Substitutions in a minibinder against chemical-damaging agent resistance protein C

The target is chemical-damaging agent resistance protein C from Gammaproteobacteria, or possibly one domain of it. Its binding site consists mostly of loops, with some helix and strand residues, and mixes aromatic, aliphatic, polar and charged side chains.

Target sequence: MAISLTKGQNVSLSKTDPSLKNVLVGLGWDARSTDGQNFDLDASIFMTKENGKVPSDSYFIFYNQVHSPCGGVEHTGDNLTGGGDGDDESIIVKLDQIQNDIKSLFIAVTIHEAEARRQNFGQVSNAFVRLVNHDTDEEIVRFDLSEDYSTETAMIFGEIYRHNGEWKFRAVGQGYSGGLYALCQQYGVNVG

Starting sequence of the 94-residue minibinder: MSLFERLKIRFNRLMVEANEVEKELKELVKEISPKIRKKYAYFIAKLLGRFKRMGQFDIEKLTNKQLEGAIGESIFLIYAVRVLIRTLKEEMAQ

All structures and binding outcomes here are computed rather than measured. Each candidate is made from the working design, the best so far, and compared with it. Substitutions are always in the binder.

Q: Is R50Y with F57Y a neutral change as far as binding goes?

A: No, it is predicted to be detrimental, and neither is kept. Binder R50, on helix 2, forms salt bridges with target D40 and D42, hydrogen-bonds to Y63 and rests against H112. Binder F57, in a loop, lies against target E113 and A116. With both tyrosines, the binder has no reliable placement on the target. A bulky ring may fit poorly at position 50, but this pair cannot separate the two effects.

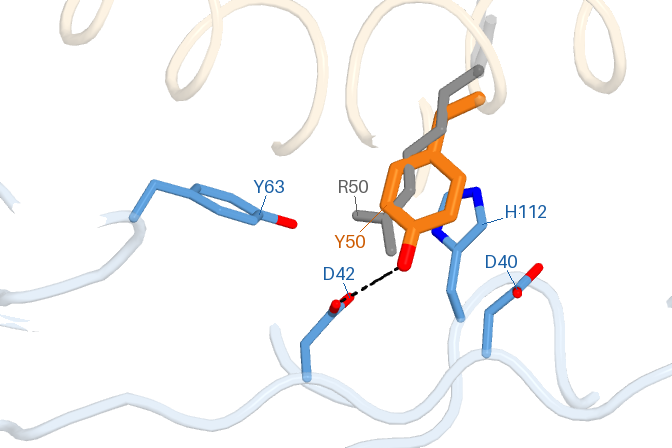
R50Y is shown with the old side chain in gray, the new one in orange, and target D40, D42, Y63 and H112 in blue. Only one of the repeated predictions is pictured each time, with dashes for its possible hydrogen bonds; the text counts only contacts that most of the models share.

Q: Is Y79N something I'd regret ordering, binding-wise?

A: Probably; predicted binding gets worse, so Y79 stays. This helix 3 tyrosine sits against target F60, F62 and V191, whereas the asparagine variant yields no dependable model of the complex. A small polar amide is probably a poor replacement for a ring on so hydrophobic a surface.

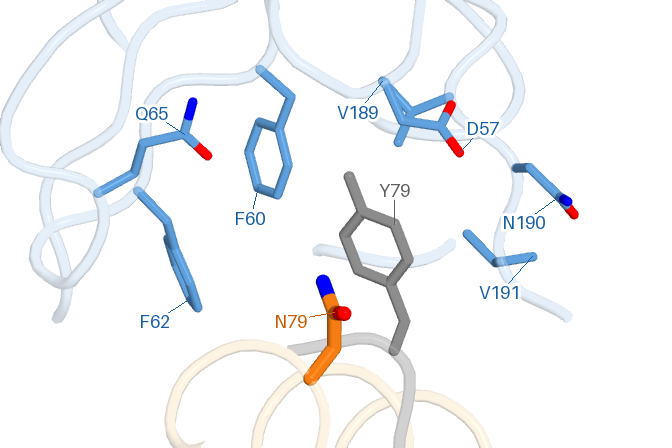
Y79N is shown with target residues including F60, F62 and V191.

Q: What effect does F76M with Y79F have on affinity?

A: Predicted affinity increases, and this candidate becomes the working design. On helix 3, M76 keeps the phenylalanine's contacts with target F60, L180, C184 and V191, and trades F62 for Y181. Binder F79 retains target F60, F62 and V191 and adds D57, while binder R53 loses its salt bridge to target D40. Flexible methionine may follow this hydrophobic surface better, though the pair alone does not show which substitution helps.

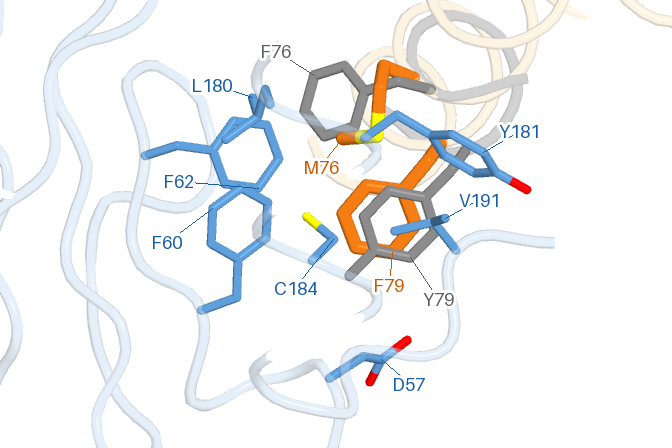
F76M and Y79F are shown with target D57, F60, F62, L180, Y181, C184 and V191.

Q: Is E73R with A80S neutral for binding?

A: No, it is modelled as detrimental, and both helix 3 substitutions are dropped. R73 still touches target H112 and E113 but lacks the glutamate's hydrogen bonds to H112 and the E113 backbone. S80 keeps the alanine's contact with target F62 and its backbone hydrogen bond to N64, and adds Y63. New links from binder Y42 and K46 to target E89 do not rescue the candidate. Either the lost hydrogen bonds or the larger, more polar residue at 80 could be responsible.

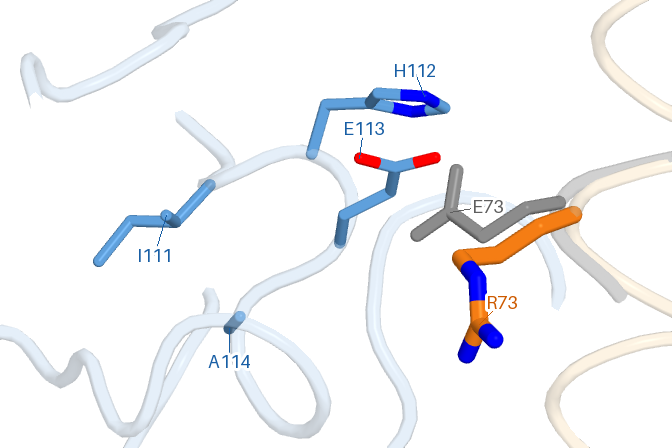
E73R is shown with target I111, H112, E113 and A114.

Q: Would I regret ordering K46Q with F57E?

A: Not really; predicted binding is about the same, and the working design stands. On helix 2, K46 forms a salt bridge with target D42 and leans on Y63, while Q46 only grazes them. In the loop, E57 gives up the phenylalanine's contacts with target E113 and A116. The contacts do not explain why these losses cost so little.

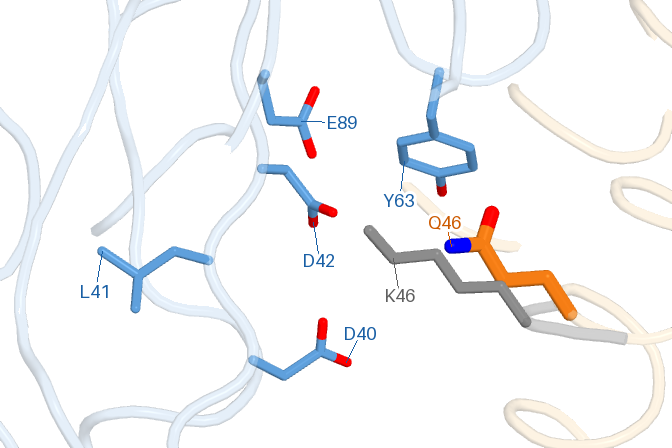
K46Q is shown with target D40, L41, D42, Y63 and E89.

Q: How does F79L affect affinity for the target?

A: Computed affinity decreases, so F79 stays. The phenylalanine reaches from helix 3 across target D57, F60, F62 and V191, but leucine meets only F60. Together with the asparagine result, this suggests that the position needs the breadth of an aromatic ring and that hydrophobicity alone is insufficient.

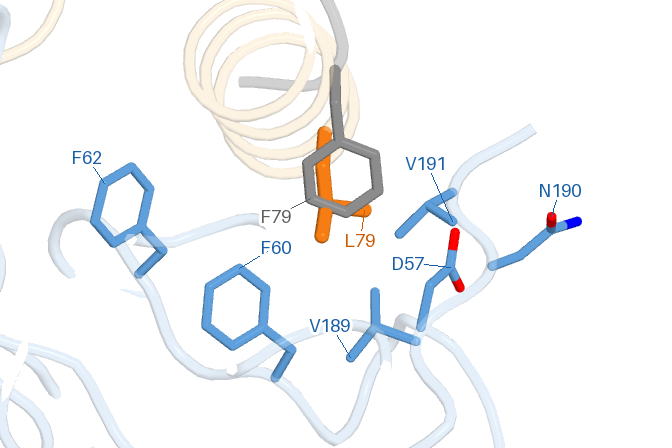
F79L is shown with target residues including D57, F60, F62 and V191.

Q: Is E73D a neutral change for binding?

A: No, it is predicted to be beneficial, and it is carried forward. The shorter acid on helix 3 still touches target H112 and E113 and hydrogen-bonds to the E113 backbone, although the bond to H112 goes. Elsewhere, binder Y42 gains contact with target G77 and a hydrogen bond to E89, and binder F43 meets target H75. Aspartate may let the helices settle differently, but its own contacts do not explain the gain.

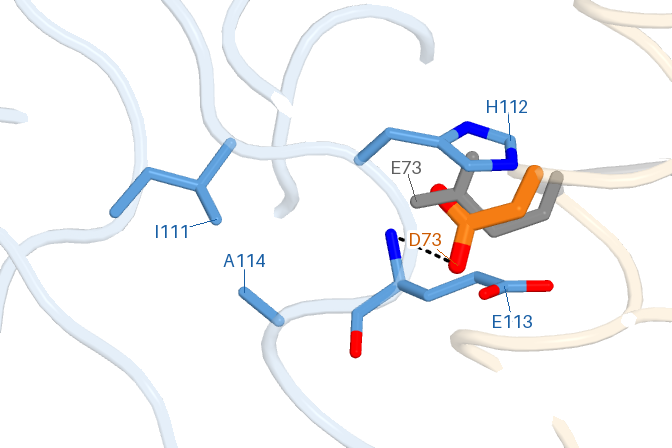
E73D is shown with target I111, H112, E113 and A114.

Q: Is F79Y something I'd regret ordering?

A: Not really; expected binding is essentially unchanged, and F79 remains. In the working design, this helix 3 ring touches target F60 and V191. Tyrosine adds target F62, and binder Q66 picks up target E115. Either ring seems to serve, which suggests that F76M supplies the benefit in the earlier pairing with Y79F.

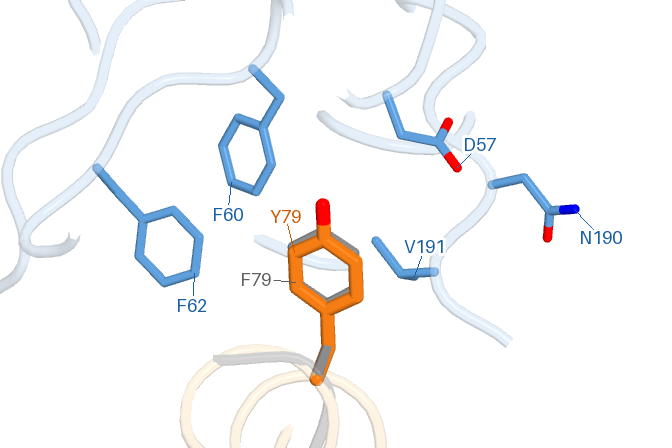
F79Y is shown with target D57, F60, F62, N190 and V191.

Q: What does L47T do to affinity?

A: Modelled affinity increases, and T47 joins the working design. On helix 2, leucine's contact with target Y63 gives way to a hydrogen bond from threonine to target N64. A small polar side chain plausibly suits that loop amide. The wider interface shifts too: binder Q66 meets target E115 and binder V83 meets target F62, while binder Y42 and F43 lose the contacts that accompany E73D.

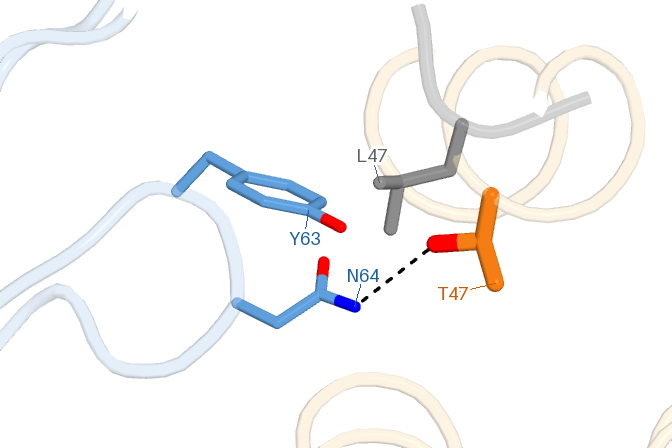
L47T is shown with target Y63 and N64.

Q: Is K46R with A80H neutral as far as binding goes?

A: No, the prediction is that it's detrimental, and neither is kept. On helix 2, R46 retains lysine's salt bridge to target D42 and contact with Y63, adding salt bridges to D40 and E89 and a hydrogen bond to the L41 backbone. On helix 3, H80 keeps alanine's contacts with target F62 and Y63 and the backbone bond to N64, but no longer nestles against N64. Histidine may crowd this loop, though its effect is not isolated. Extra salt bridges do not guarantee a better candidate.

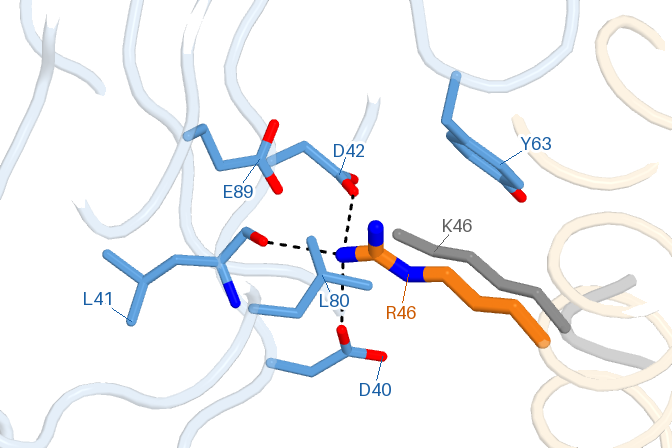
K46R is shown with target residues including D40, L41, D42, Y63 and E89.

Q: Would I regret ordering F43Q with A70L, binding-wise?

A: No, predicted binding improves, and both are carried forward. On helix 2, F43 lies against target Y63 and V66, whereas Q43 lies against N64. On helix 3, A70 has no lasting contact, and L70 just brushes target E113 and A116. Binder F57, Q66 and V83 gain contacts with target R117, A116 and N64 respectively, while losses include the salt bridge from binder R53 to target E113. Glutamine may suit its polar neighbour, but the credit belongs to the pair.

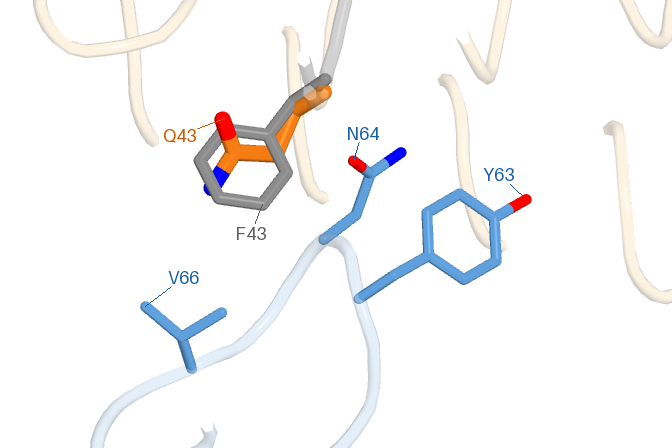
F43Q is shown with target Y63, N64 and V66.

Q: What is the effect of I9E on affinity?

A: There is no discernible effect on predicted affinity, and I9 stays. Neither side chain makes sustained contact with the target from this spot on helix 1, which probably explains the indifference.

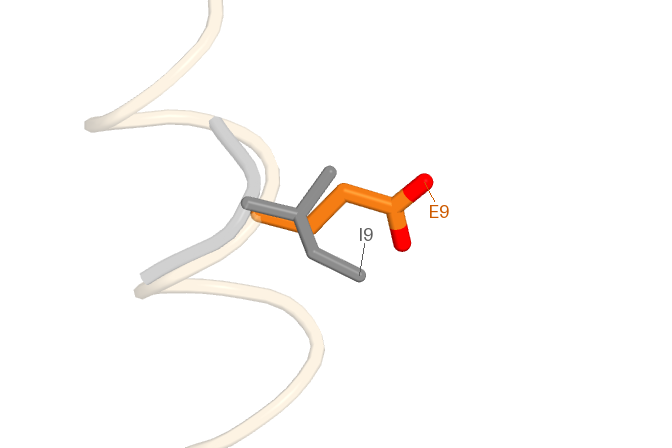
I9E is shown with no target residue near enough to draw.

Q: Is R50L with L62M a neutral change?

A: Yes, it is computed to be neutral, and the working design stands. On helix 2, L50 keeps arginine's contacts with target Y63 and H112 but loses the salt bridges to D40 and D42. In the loop, M62 settles against target A116, which leucine only skims. Binder R53 gains contact with target D40 and a salt bridge to E113, while binder D73 loses its bond to the target E113 backbone. The salt bridges at 50 may be dispensable, or the gains may offset their loss.

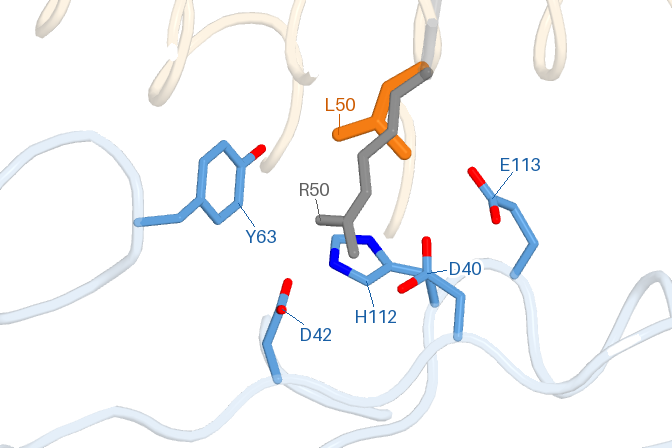
R50L is shown with target D40, D42, Y63, H112 and E113.

Q: Is G72P a substitution I'd regret ordering?

A: Not really; modelled binding is about the same, and G72 stays. Proline rests against target Y181, which glycine hardly reaches from helix 3. However, binder Q66 and D73 lose hydrogen bonds to the target backbone at E115 and E113. Proline can distort a helix, which might cancel any benefit from the added contact.

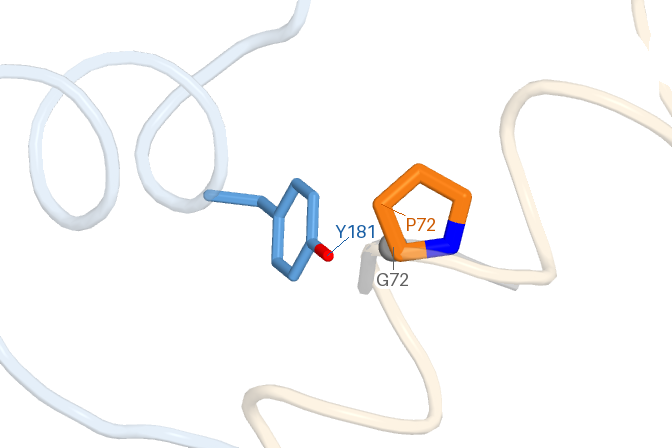
G72P is shown with target Y181.

Q: How does M76D with A80R affect affinity?

A: Predicted affinity decreases sharply, and both helix 3 substitutions are dropped. D76 still touches target L180 and Y181 and hydrogen-bonds to the Y181 backbone, but loses methionine's contacts with F60, C184 and V191. R80 keeps alanine's contacts and adds a salt bridge to target D42. Placing a short, charged side chain in a hydrophobic patch is likely to be costly, and arginine's bulk at 80 may contribute.

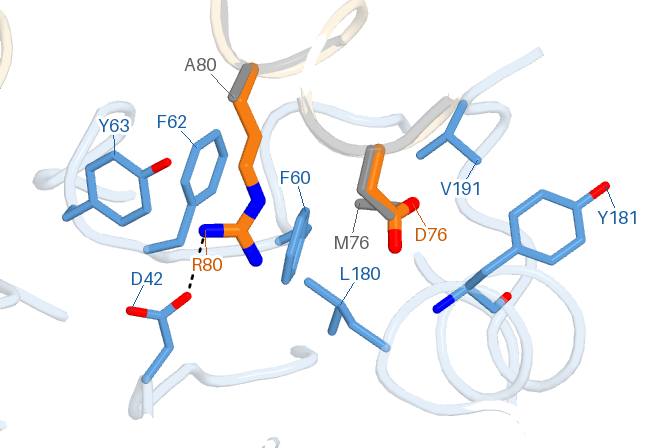
M76D and A80R are shown with target D42, F60, F62, Y63, L180, Y181 and V191.

Q: Is G72H neutral for binding?

A: Yes, it is predicted to be neutral, so glycine remains. Like proline, histidine turns a glancing contact between helix 3 and target Y181 into a fuller one. Covering Y181 from this position appears to add little.

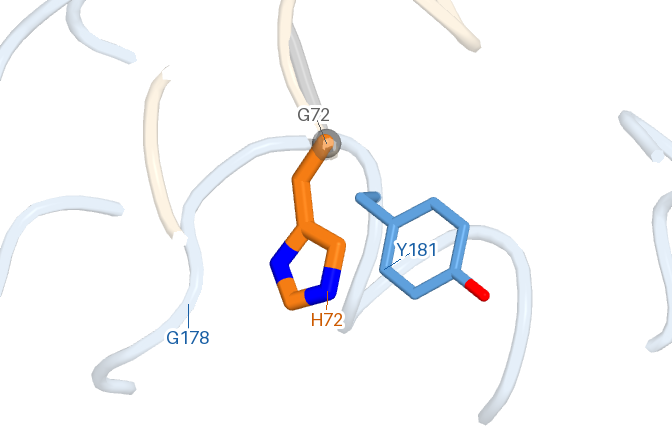
G72H is shown with target G178 and Y181.

Q: Would I regret ordering F57Y by itself?

A: Not really; expected binding is much the same, and F57 stays. In the loop, tyrosine keeps the contacts with target E113 and A116, loses R117 and adds a hydrogen bond to E113. Binder R53 also regains its salt bridge to target E113. This tolerance points to R50Y as the likelier problem in the first candidate, although the surrounding design now differs.

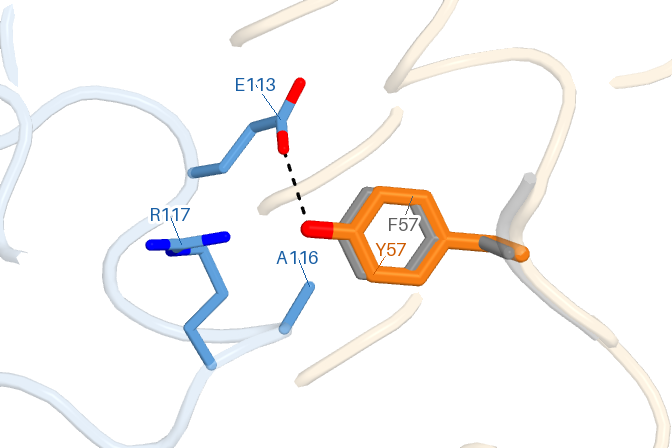
F57Y is shown with target E113, A116 and R117.

The best design overall carries F43Q, L47T, A70L, E73D, F76M and Y79F. Its predicted binding is far better than that of the starting design, and its interface is modelled with confidence.

Final sequence: MSLFERLKIRFNRLMVEANEVEKELKELVKEISPKIRKKYAYQIAKTLGRFKRMGQFDIEKLTNKQLEGLIGDSIMLIFAVRVLIRTLKEEMAQ

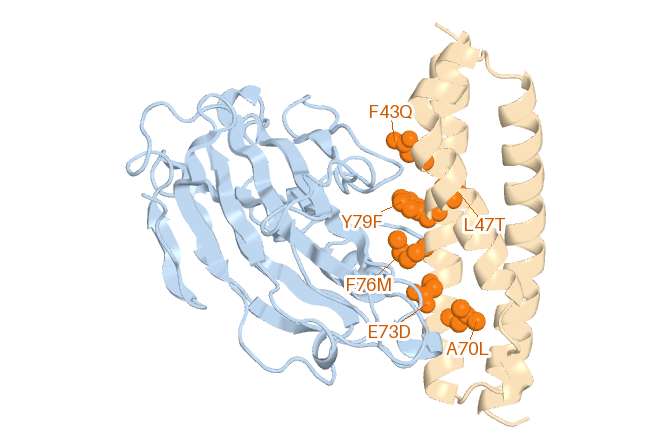
The whole final complex is shown with the target in pale blue, the binder in pale orange, and the side chains that differ from the start as orange spheres.

The predictions favor a binder whose helix 3 covers the target's hydrophobic patch of F60, F62, L180, Y181, C184 and V191. That means a flexible nonpolar methionine at binder position 76 and phenylalanine or tyrosine at 79, flanked by I75 and V83. At the target's loops, they favor short polar side chains: aspartate at binder position 73, facing the target E113 backbone, and threonine at 47, facing target N64. Binder Q43 and L70 are favored as a pair.

Binder K46, R50 and R53 complement the acidic patch of target D40 and D42, though some of those salt bridges can be lost in paired substitutions without a net predicted cost. Binder positions 9, 57 and 72 show room for variation. The predictions argue against leucine or asparagine at 79. On the less certain evidence of paired substitutions, they also argue against aspartate at 76, arginine at 73, tyrosine at 50, and replacing the small alanine at 80 with serine, histidine or arginine.